The target was a DUF4864 domain-containing protein.

Target sequence: MLISDSDRATIRSVVEQQLQAFQKDDAAGAFAFASPGIQQQFRTAENFMHMVKIAYEAVYRPRSVLFENLATVEGIPAQPVLLLDSEGIPIRAIYLMEKQFDNSWRINGCYLVSLTA

Starting binder sequence: SEEERVEALWREAAERMSPEELREAIRVGMQEFGEFYEEAETEEEKRMYRNLVFFLARLLQEVAMAQ

Modelled complex:
Amino acid sequence: MLISDSDRATIRSVVEQQLQAFQKDDAAGAFAFASPGIQQQFRTAENFMHMVKIAYEAVYRPRSVLFENLATVEGIPAQPVLLLDSEGIPIRAIYLMEKQFDNSWRINGCYLVSLTA
Amino acid sequence: SEEERVEALWREAAERMSPEELREAIRVGMQEFGEFYEEAETEEEKRMYRNLVFFLARLLQEVAMAQ
Repeated sequence: MLISDSDRATIRSVVEQQLQAFQKDDAAGAFAFASPGIQQQFRTAENFMHMVKIAYEAVYRPRSVLFENLATVEGIPAQPVLLLDSEGIPIRAIYLMEKQFDNSWRINGCYLVSLTA
Repeated sequence: SEEERVEALWREAAERMSPEELREAIRVGMQEFGEFYEEAETEEEKRMYRNLVFFLARLLQEVAMAQ
């Protein structure tokens, strides 16, 4: 898949906006950036936010956020973001991005990868 | 550990389910483990249930990628 400079900027903006929505406890705002498939699975913004608070704490309340270069995973645009959790431990979040029919982007997954061996 | 045993049981069961059945089982499981997380009184129990919710979120992503 070819990714334009405009697409790179849009993808970064989508991830940044979802992170900001978590900071504000804006469940509806954060849920709006999830792909239709994720939205169907969780059914409500509140269910989605509850899962994130429990299982994705470093995404919910990062101490630090650093965007890395956009990559691909099996042809899917993937936005890596280096996070520090509440205890200062580094973790990489890999956002799998999904382009919509209207050319907007949504988040279709997030893998957390430990940086320590 | 109990976490590892539960995860193994989930993966074994998932091999015998249709994608639709598995997505529904994951939805119910996340709800249940999330409730156990909120009700848990020790940090050790909370950590266990948090890890199980996270495991189910990962399993869900695997099902989505297989489609």

All structures and outcomes described here were computed, and none was checked by experiment.

Per the model, binding fell sharply after M65D, a substitution in helix 3 of the starting binder. Met65 had rested against the target's Leu96, whereas the aspartate variant could not be placed on the target with confidence. A short, charged side chain was probably a poor replacement for a flexible, nonpolar one beside a leucine. The starting design remained the parent sequence.

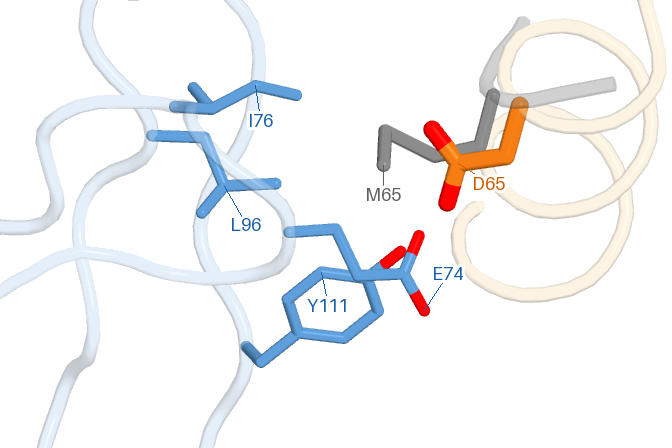
M65D is laid onto the parent's pose, with the old side chain in gray, the new one in orange and the target's Glu74, Ile76, Leu96 and Tyr111 in blue. Throughout, dashed lines are the polar contacts of just the one model drawn; the text counts only contacts that most of the models share.

With V53F, also in helix 3, the modelled complex seemed far more loosely bound. The binder's Val53 had fitted against Ile54 and Ala55 on a target helix, and no reliable binding mode emerged with phenylalanine there. Since both side chains are hydrophobic, the likely problem was too little room for the ring.

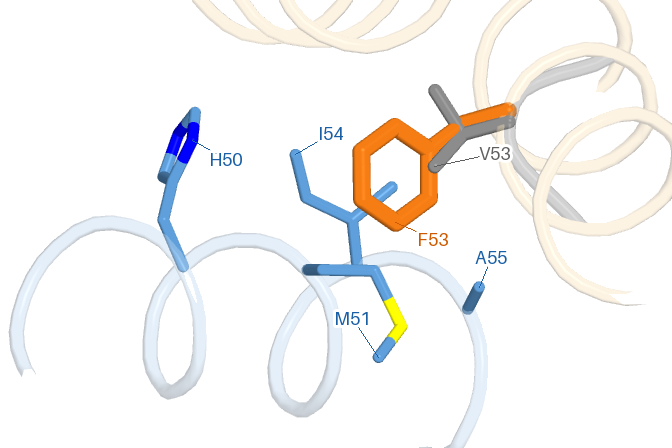
V53F is overlaid on the parent's pose beside the target's His50, Met51, Ile54 and Ala55.

Under F54T, one residue further along helix 3, predicted binding to the target was better. The binder's Phe54 had contacted the target's Ala55, Tyr56 and Leu112. Threonine only grazed Ala55, and the binder's Val53 lost its own contact with that alanine. The reduced contact did not explain the gain, although the large ring may have fitted awkwardly. This variant became the parent sequence.

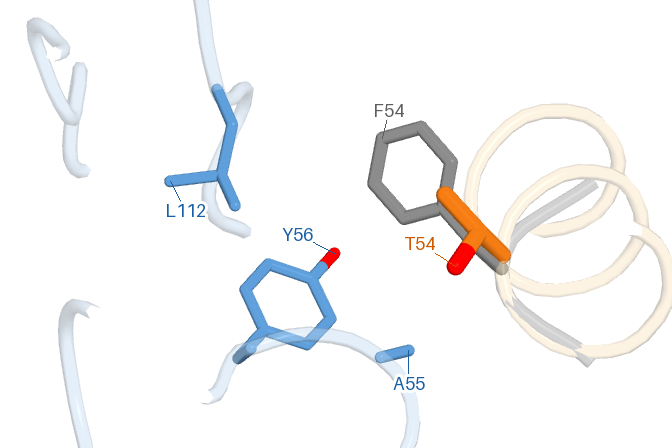
F54T is shown with the target's Ala55, Tyr56 and Leu112.

V53R was predicted to leave the binder holding the target much less tightly. In the new parent sequence, Val53 still lay against the target's Ile54, but the arginine variant had no dependable placement. Arginine and phenylalanine differ in chemistry yet are both much larger than valine, which suggested a size limit at this point on helix 3.

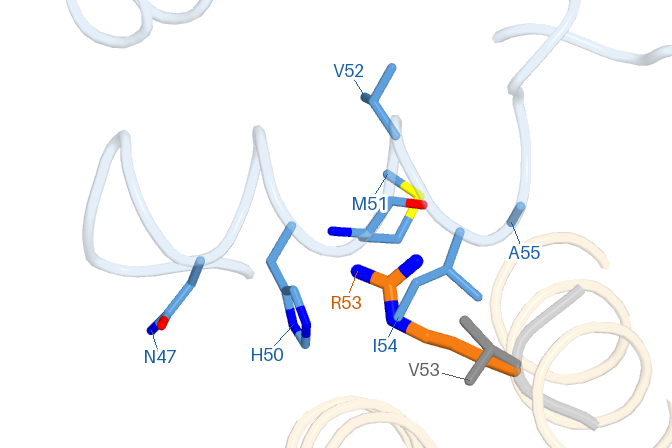
V53R is superimposed on the parent's pose with the target's Asn47, His50, Met51, Val52, Ile54 and Ala55.

In this binder, Q61E in helix 3 greatly reduced computed binding. Gln61 had sat against Gly109 and Tyr111 on a target strand and formed a hydrogen bond to the backbone of Cys110 between them. With glutamate, the arrangement of the complex became uncertain. Glutamate has nearly the same shape but is charged and cannot donate a hydrogen bond from its side chain, so the site probably depended on the neutral amide.

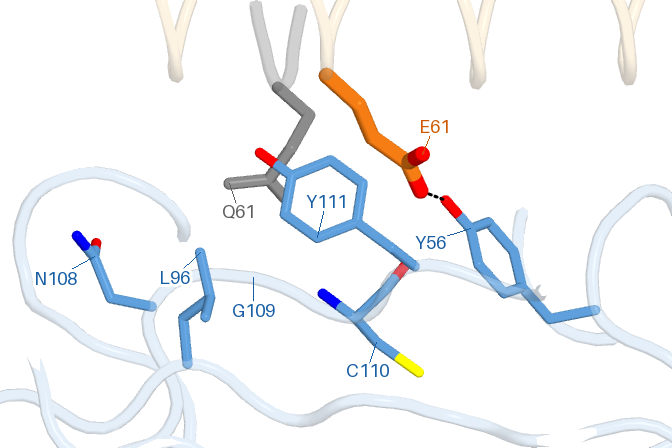
Q61E appears among the target's Tyr56, Leu96, Asn108, Gly109, Cys110 and Tyr111.

After G34I in helix 2, modelled binding stayed about level with that of the parent sequence. The binder's Gly34 had hardly reached the target's His50 and Ile54, while isoleucine settled against both and against Met51 as well. There was apparently room for a larger side chain, but filling it brought no clear benefit, and the substitution was not carried forward.

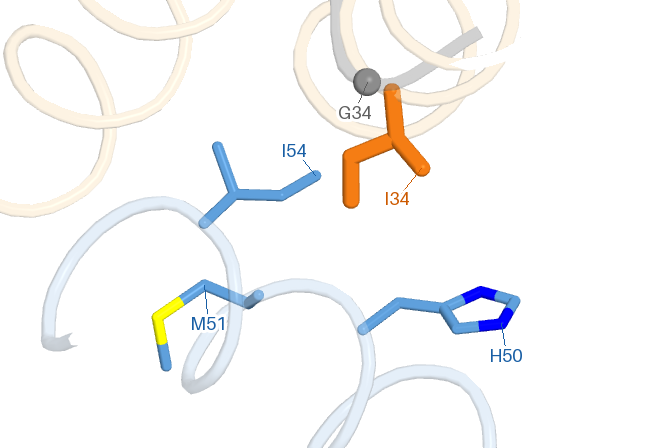
G34I is drawn with the target's His50, Met51 and Ile54.

With L60Q in helix 3, the predicted complex looked much more weakly held. Leu60 had leaned on the target's Gln41 and Phe42, and glutamine kept only the contact with Gln41. The binder also shifted, and its Met30 came away from the target's Met51. A polar amide likely could not replace leucine's hydrophobic contact with the Phe42 ring, which may have helped to seat the binder.

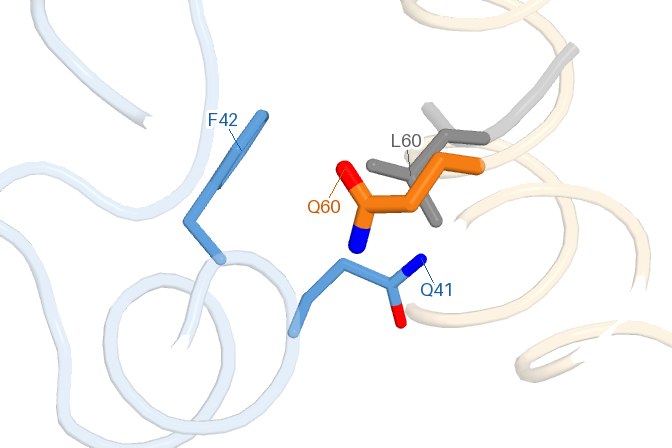
L60Q is seen next to the target's Gln41 and Phe42.

Under E38D in helix 2, computed binding improved. Glu38 had formed a hydrogen bond with the target's His50, and aspartate preserved that bond while also lying against the histidine. Shortening the side chain by one methylene group plausibly let the same acidic group meet its partner more snugly. E38D joined F54T in the parent sequence.

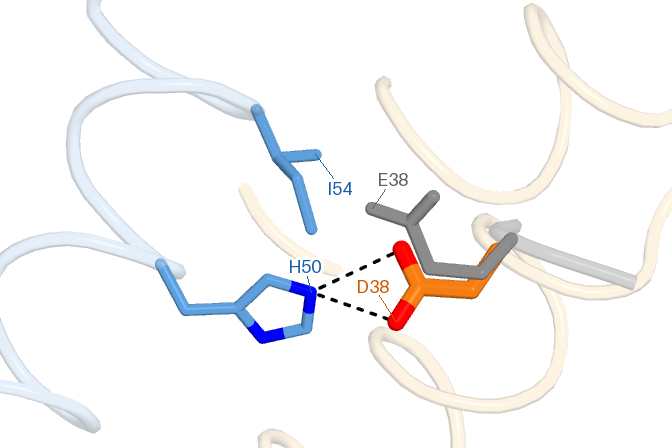
E38D is shown alongside the target's His50 and Ile54.

R23N, in helix 2, was expected by the model to leave the binder less tightly attached. Arg23 had been linked to the target's Gln41 by a backbone hydrogen bond, whereas asparagine made only marginal contact with that residue. The binder's Ala57 also lost contact with the target's Tyr56. Because the bond involved backbone, the substitution may have acted indirectly, by altering how the helix sat.

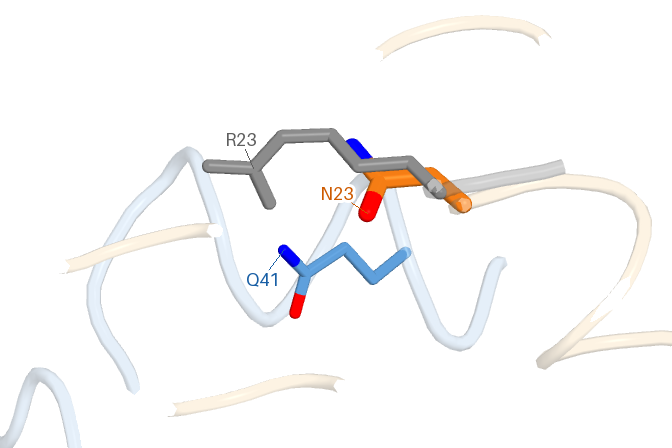
R23N is pictured with the target's Gln41.

In the same helix, I26H cut predicted binding severely. Ile26 had only brushed the target's Gln41, and histidine gained a hydrogen bond to it, but the binder's Leu60 lost its contact with the target's Phe42. The new bond apparently did not make up for the disturbed hydrophobic fit, the same one that L60Q had removed.

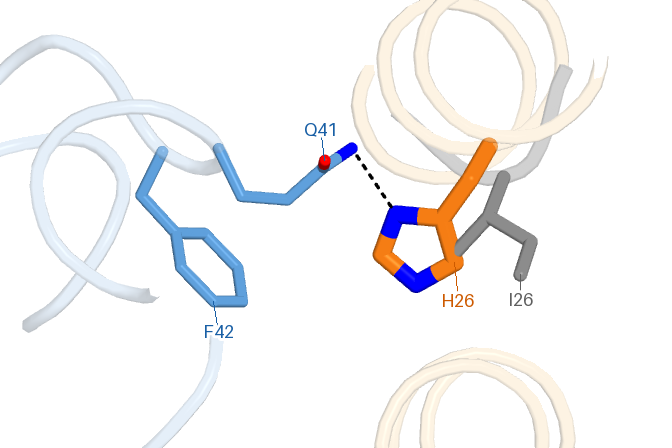
I26H appears with the target's Gln41 and Phe42.

According to the model, binding dropped steeply after D38T in helix 2. Asp38 had both hydrogen-bonded to and nestled against the target's His50, which threonine scarcely reached. Glutamate and aspartate had each made the bond, so the position seemed to need a carboxylate, for which a short, branched alcohol was no substitute. Asp38 stayed in the parent sequence.

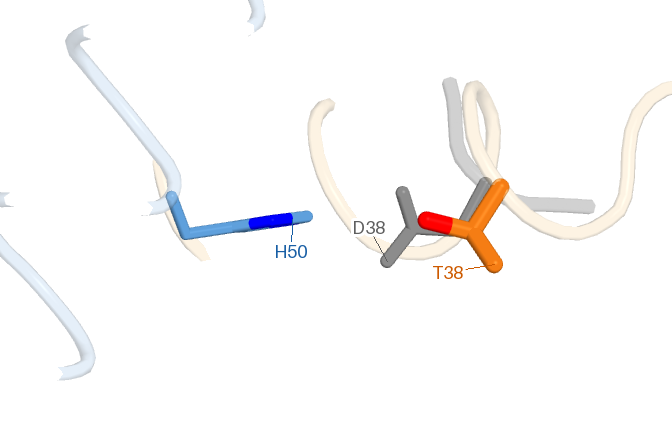
D38T is drawn beside the target's His50.

With R27F in helix 2, the computed complex seemed more tightly bound. The binder's Arg27 had lain against the target's Arg43, bringing positive charges close together. Phenylalanine kept contact with that loop residue and also reached the target's Phe42. Relief of the repulsion and the added aromatic contact could both have contributed, and this variant did not separate them. R27F was carried into the parent sequence.

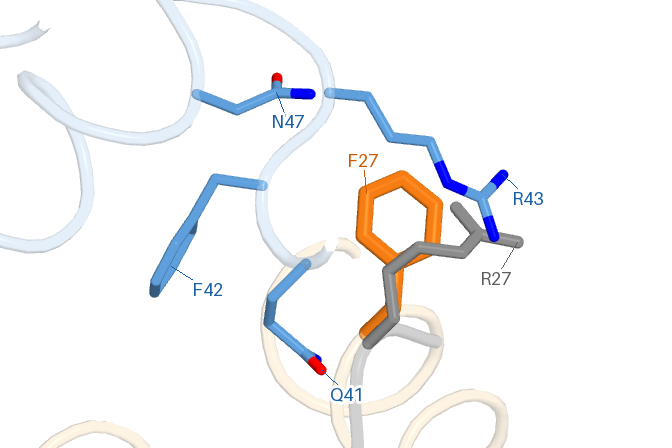
R27F is shown among the target's Gln41, Phe42, Arg43 and Asn47.

Under I26N, at the adjacent helix 2 position, predicted binding was far worse. Asparagine, like isoleucine, made only glancing contact with the target's Gln41, yet the binder's Leu60 again parted from the target's Phe42. Both polar replacements had this effect, which suggested that Ile26 supported the interface indirectly, perhaps through hydrophobic packing within the binder.

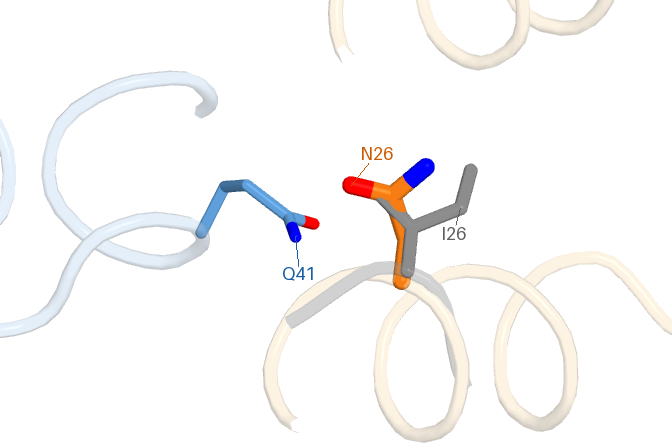
I26N is seen with the target's Gln41.

A57R in helix 3 left the binder with a much weaker predicted hold on the target. Ala57 had been tucked against the target's Tyr56, and the arginine variant yielded no trustworthy bound arrangement. Where a methyl group already reached the tyrosine, there was probably no space for a long, charged side chain.

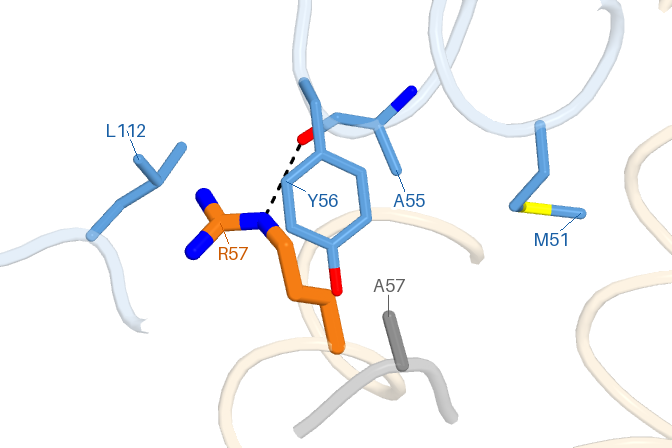
A57R is laid onto the parent's pose with the target's Met51, Ala55, Tyr56 and Leu112.

In the same helix, E62R reduced modelled binding. Neither Glu62 nor the arginine that replaced it kept a consistent contact with the target, so the contacts did not explain the result. Reversing the charge may have affected the binder's own helix or its longer-range electrostatics.

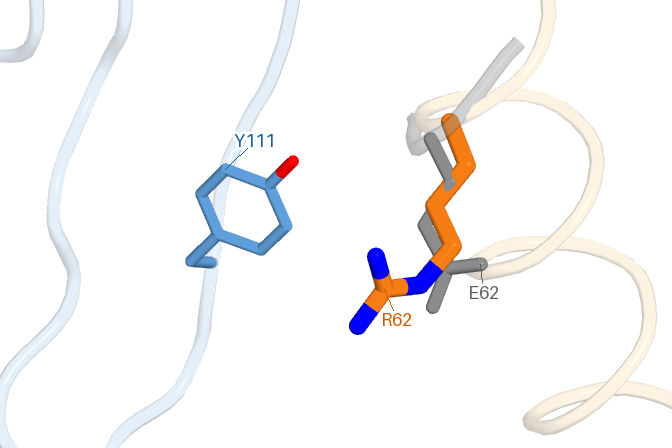
E62R is pictured with the target's Tyr111.

Per the model, binding after L60I in helix 3 moved neither clearly up nor down. Isoleucine retained leucine's contacts with the target's Gln41 and Phe42, and the binder's Gln61 picked up a hydrogen bond to the target's Tyr56 without evident benefit. Set beside L60Q, this suggested that hydrophobic character mattered more at position 60 than the exact branching. The parent sequence kept Leu60.

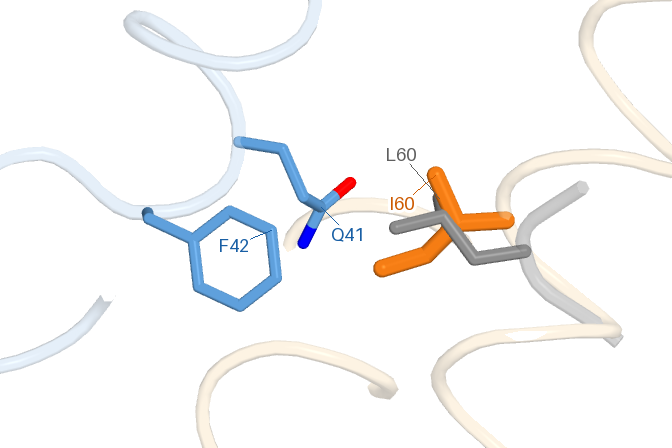
L60I is shown beside the target's Gln41 and Phe42.

The best design overall combined R27F, E38D and F54T. It had a confidently modelled interface and was predicted to bind far better than the starting design.

Final binder sequence: SEEERVEALWREAAERMSPEELREAIFVGMQEFGEFYDEAETEEEKRMYRNLVTFLARLLQEVAMAQ

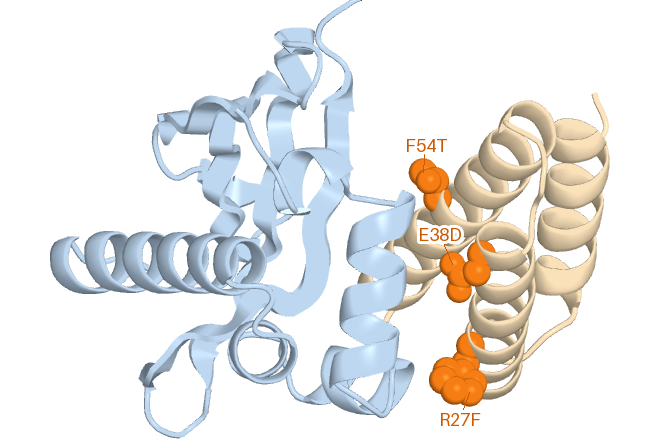
The whole final complex is shown with the target in pale blue, the binder in pale orange and the side chains introduced by R27F, E38D and F54T as orange spheres.

Taken together, the predictions favored a binder that met this target with mostly nonpolar side chains from helices 2 and 3, supported by well-placed polar groups. Around the target's Gln41, Phe42 and Arg43, they favored leucine or isoleucine at binder position 60, phenylalanine over arginine at 27, and retention of Ile26 and Arg23. In the final model, the binder's Met30 also lay against the target's Phe42 and Met51, and its Glu24 formed a salt bridge with the target's Arg43, though neither binder position was varied.

Along the target's His50 to Tyr56 stretch, the predictions favored an acid at binder position 38, preferably aspartate, and compact side chains in helix 3: valine at 53, threonine at 54 and alanine at 57. The binder's Tyr37 and Arg50 contacted the target's Ile54 but went untested. Against the target's strands, the preferred binder residues were Gln61, whose amide bonded to the target's Cys110 backbone, and the nonpolar Met65, which met the target's Leu96 at the start and Ile76 in the final model.

The predictions argued against bulky residues at binder positions 53 and 57, polar ones at 26 and 60, acids at 61 and 65, threonine at 38, asparagine at 23 and arginine at 62. Added contact alone was a poor guide to predicted binding, and the favored designs kept the hydrophobic fit on the target's Phe42 and the hydrogen bond to its His50 without crowding helix 3.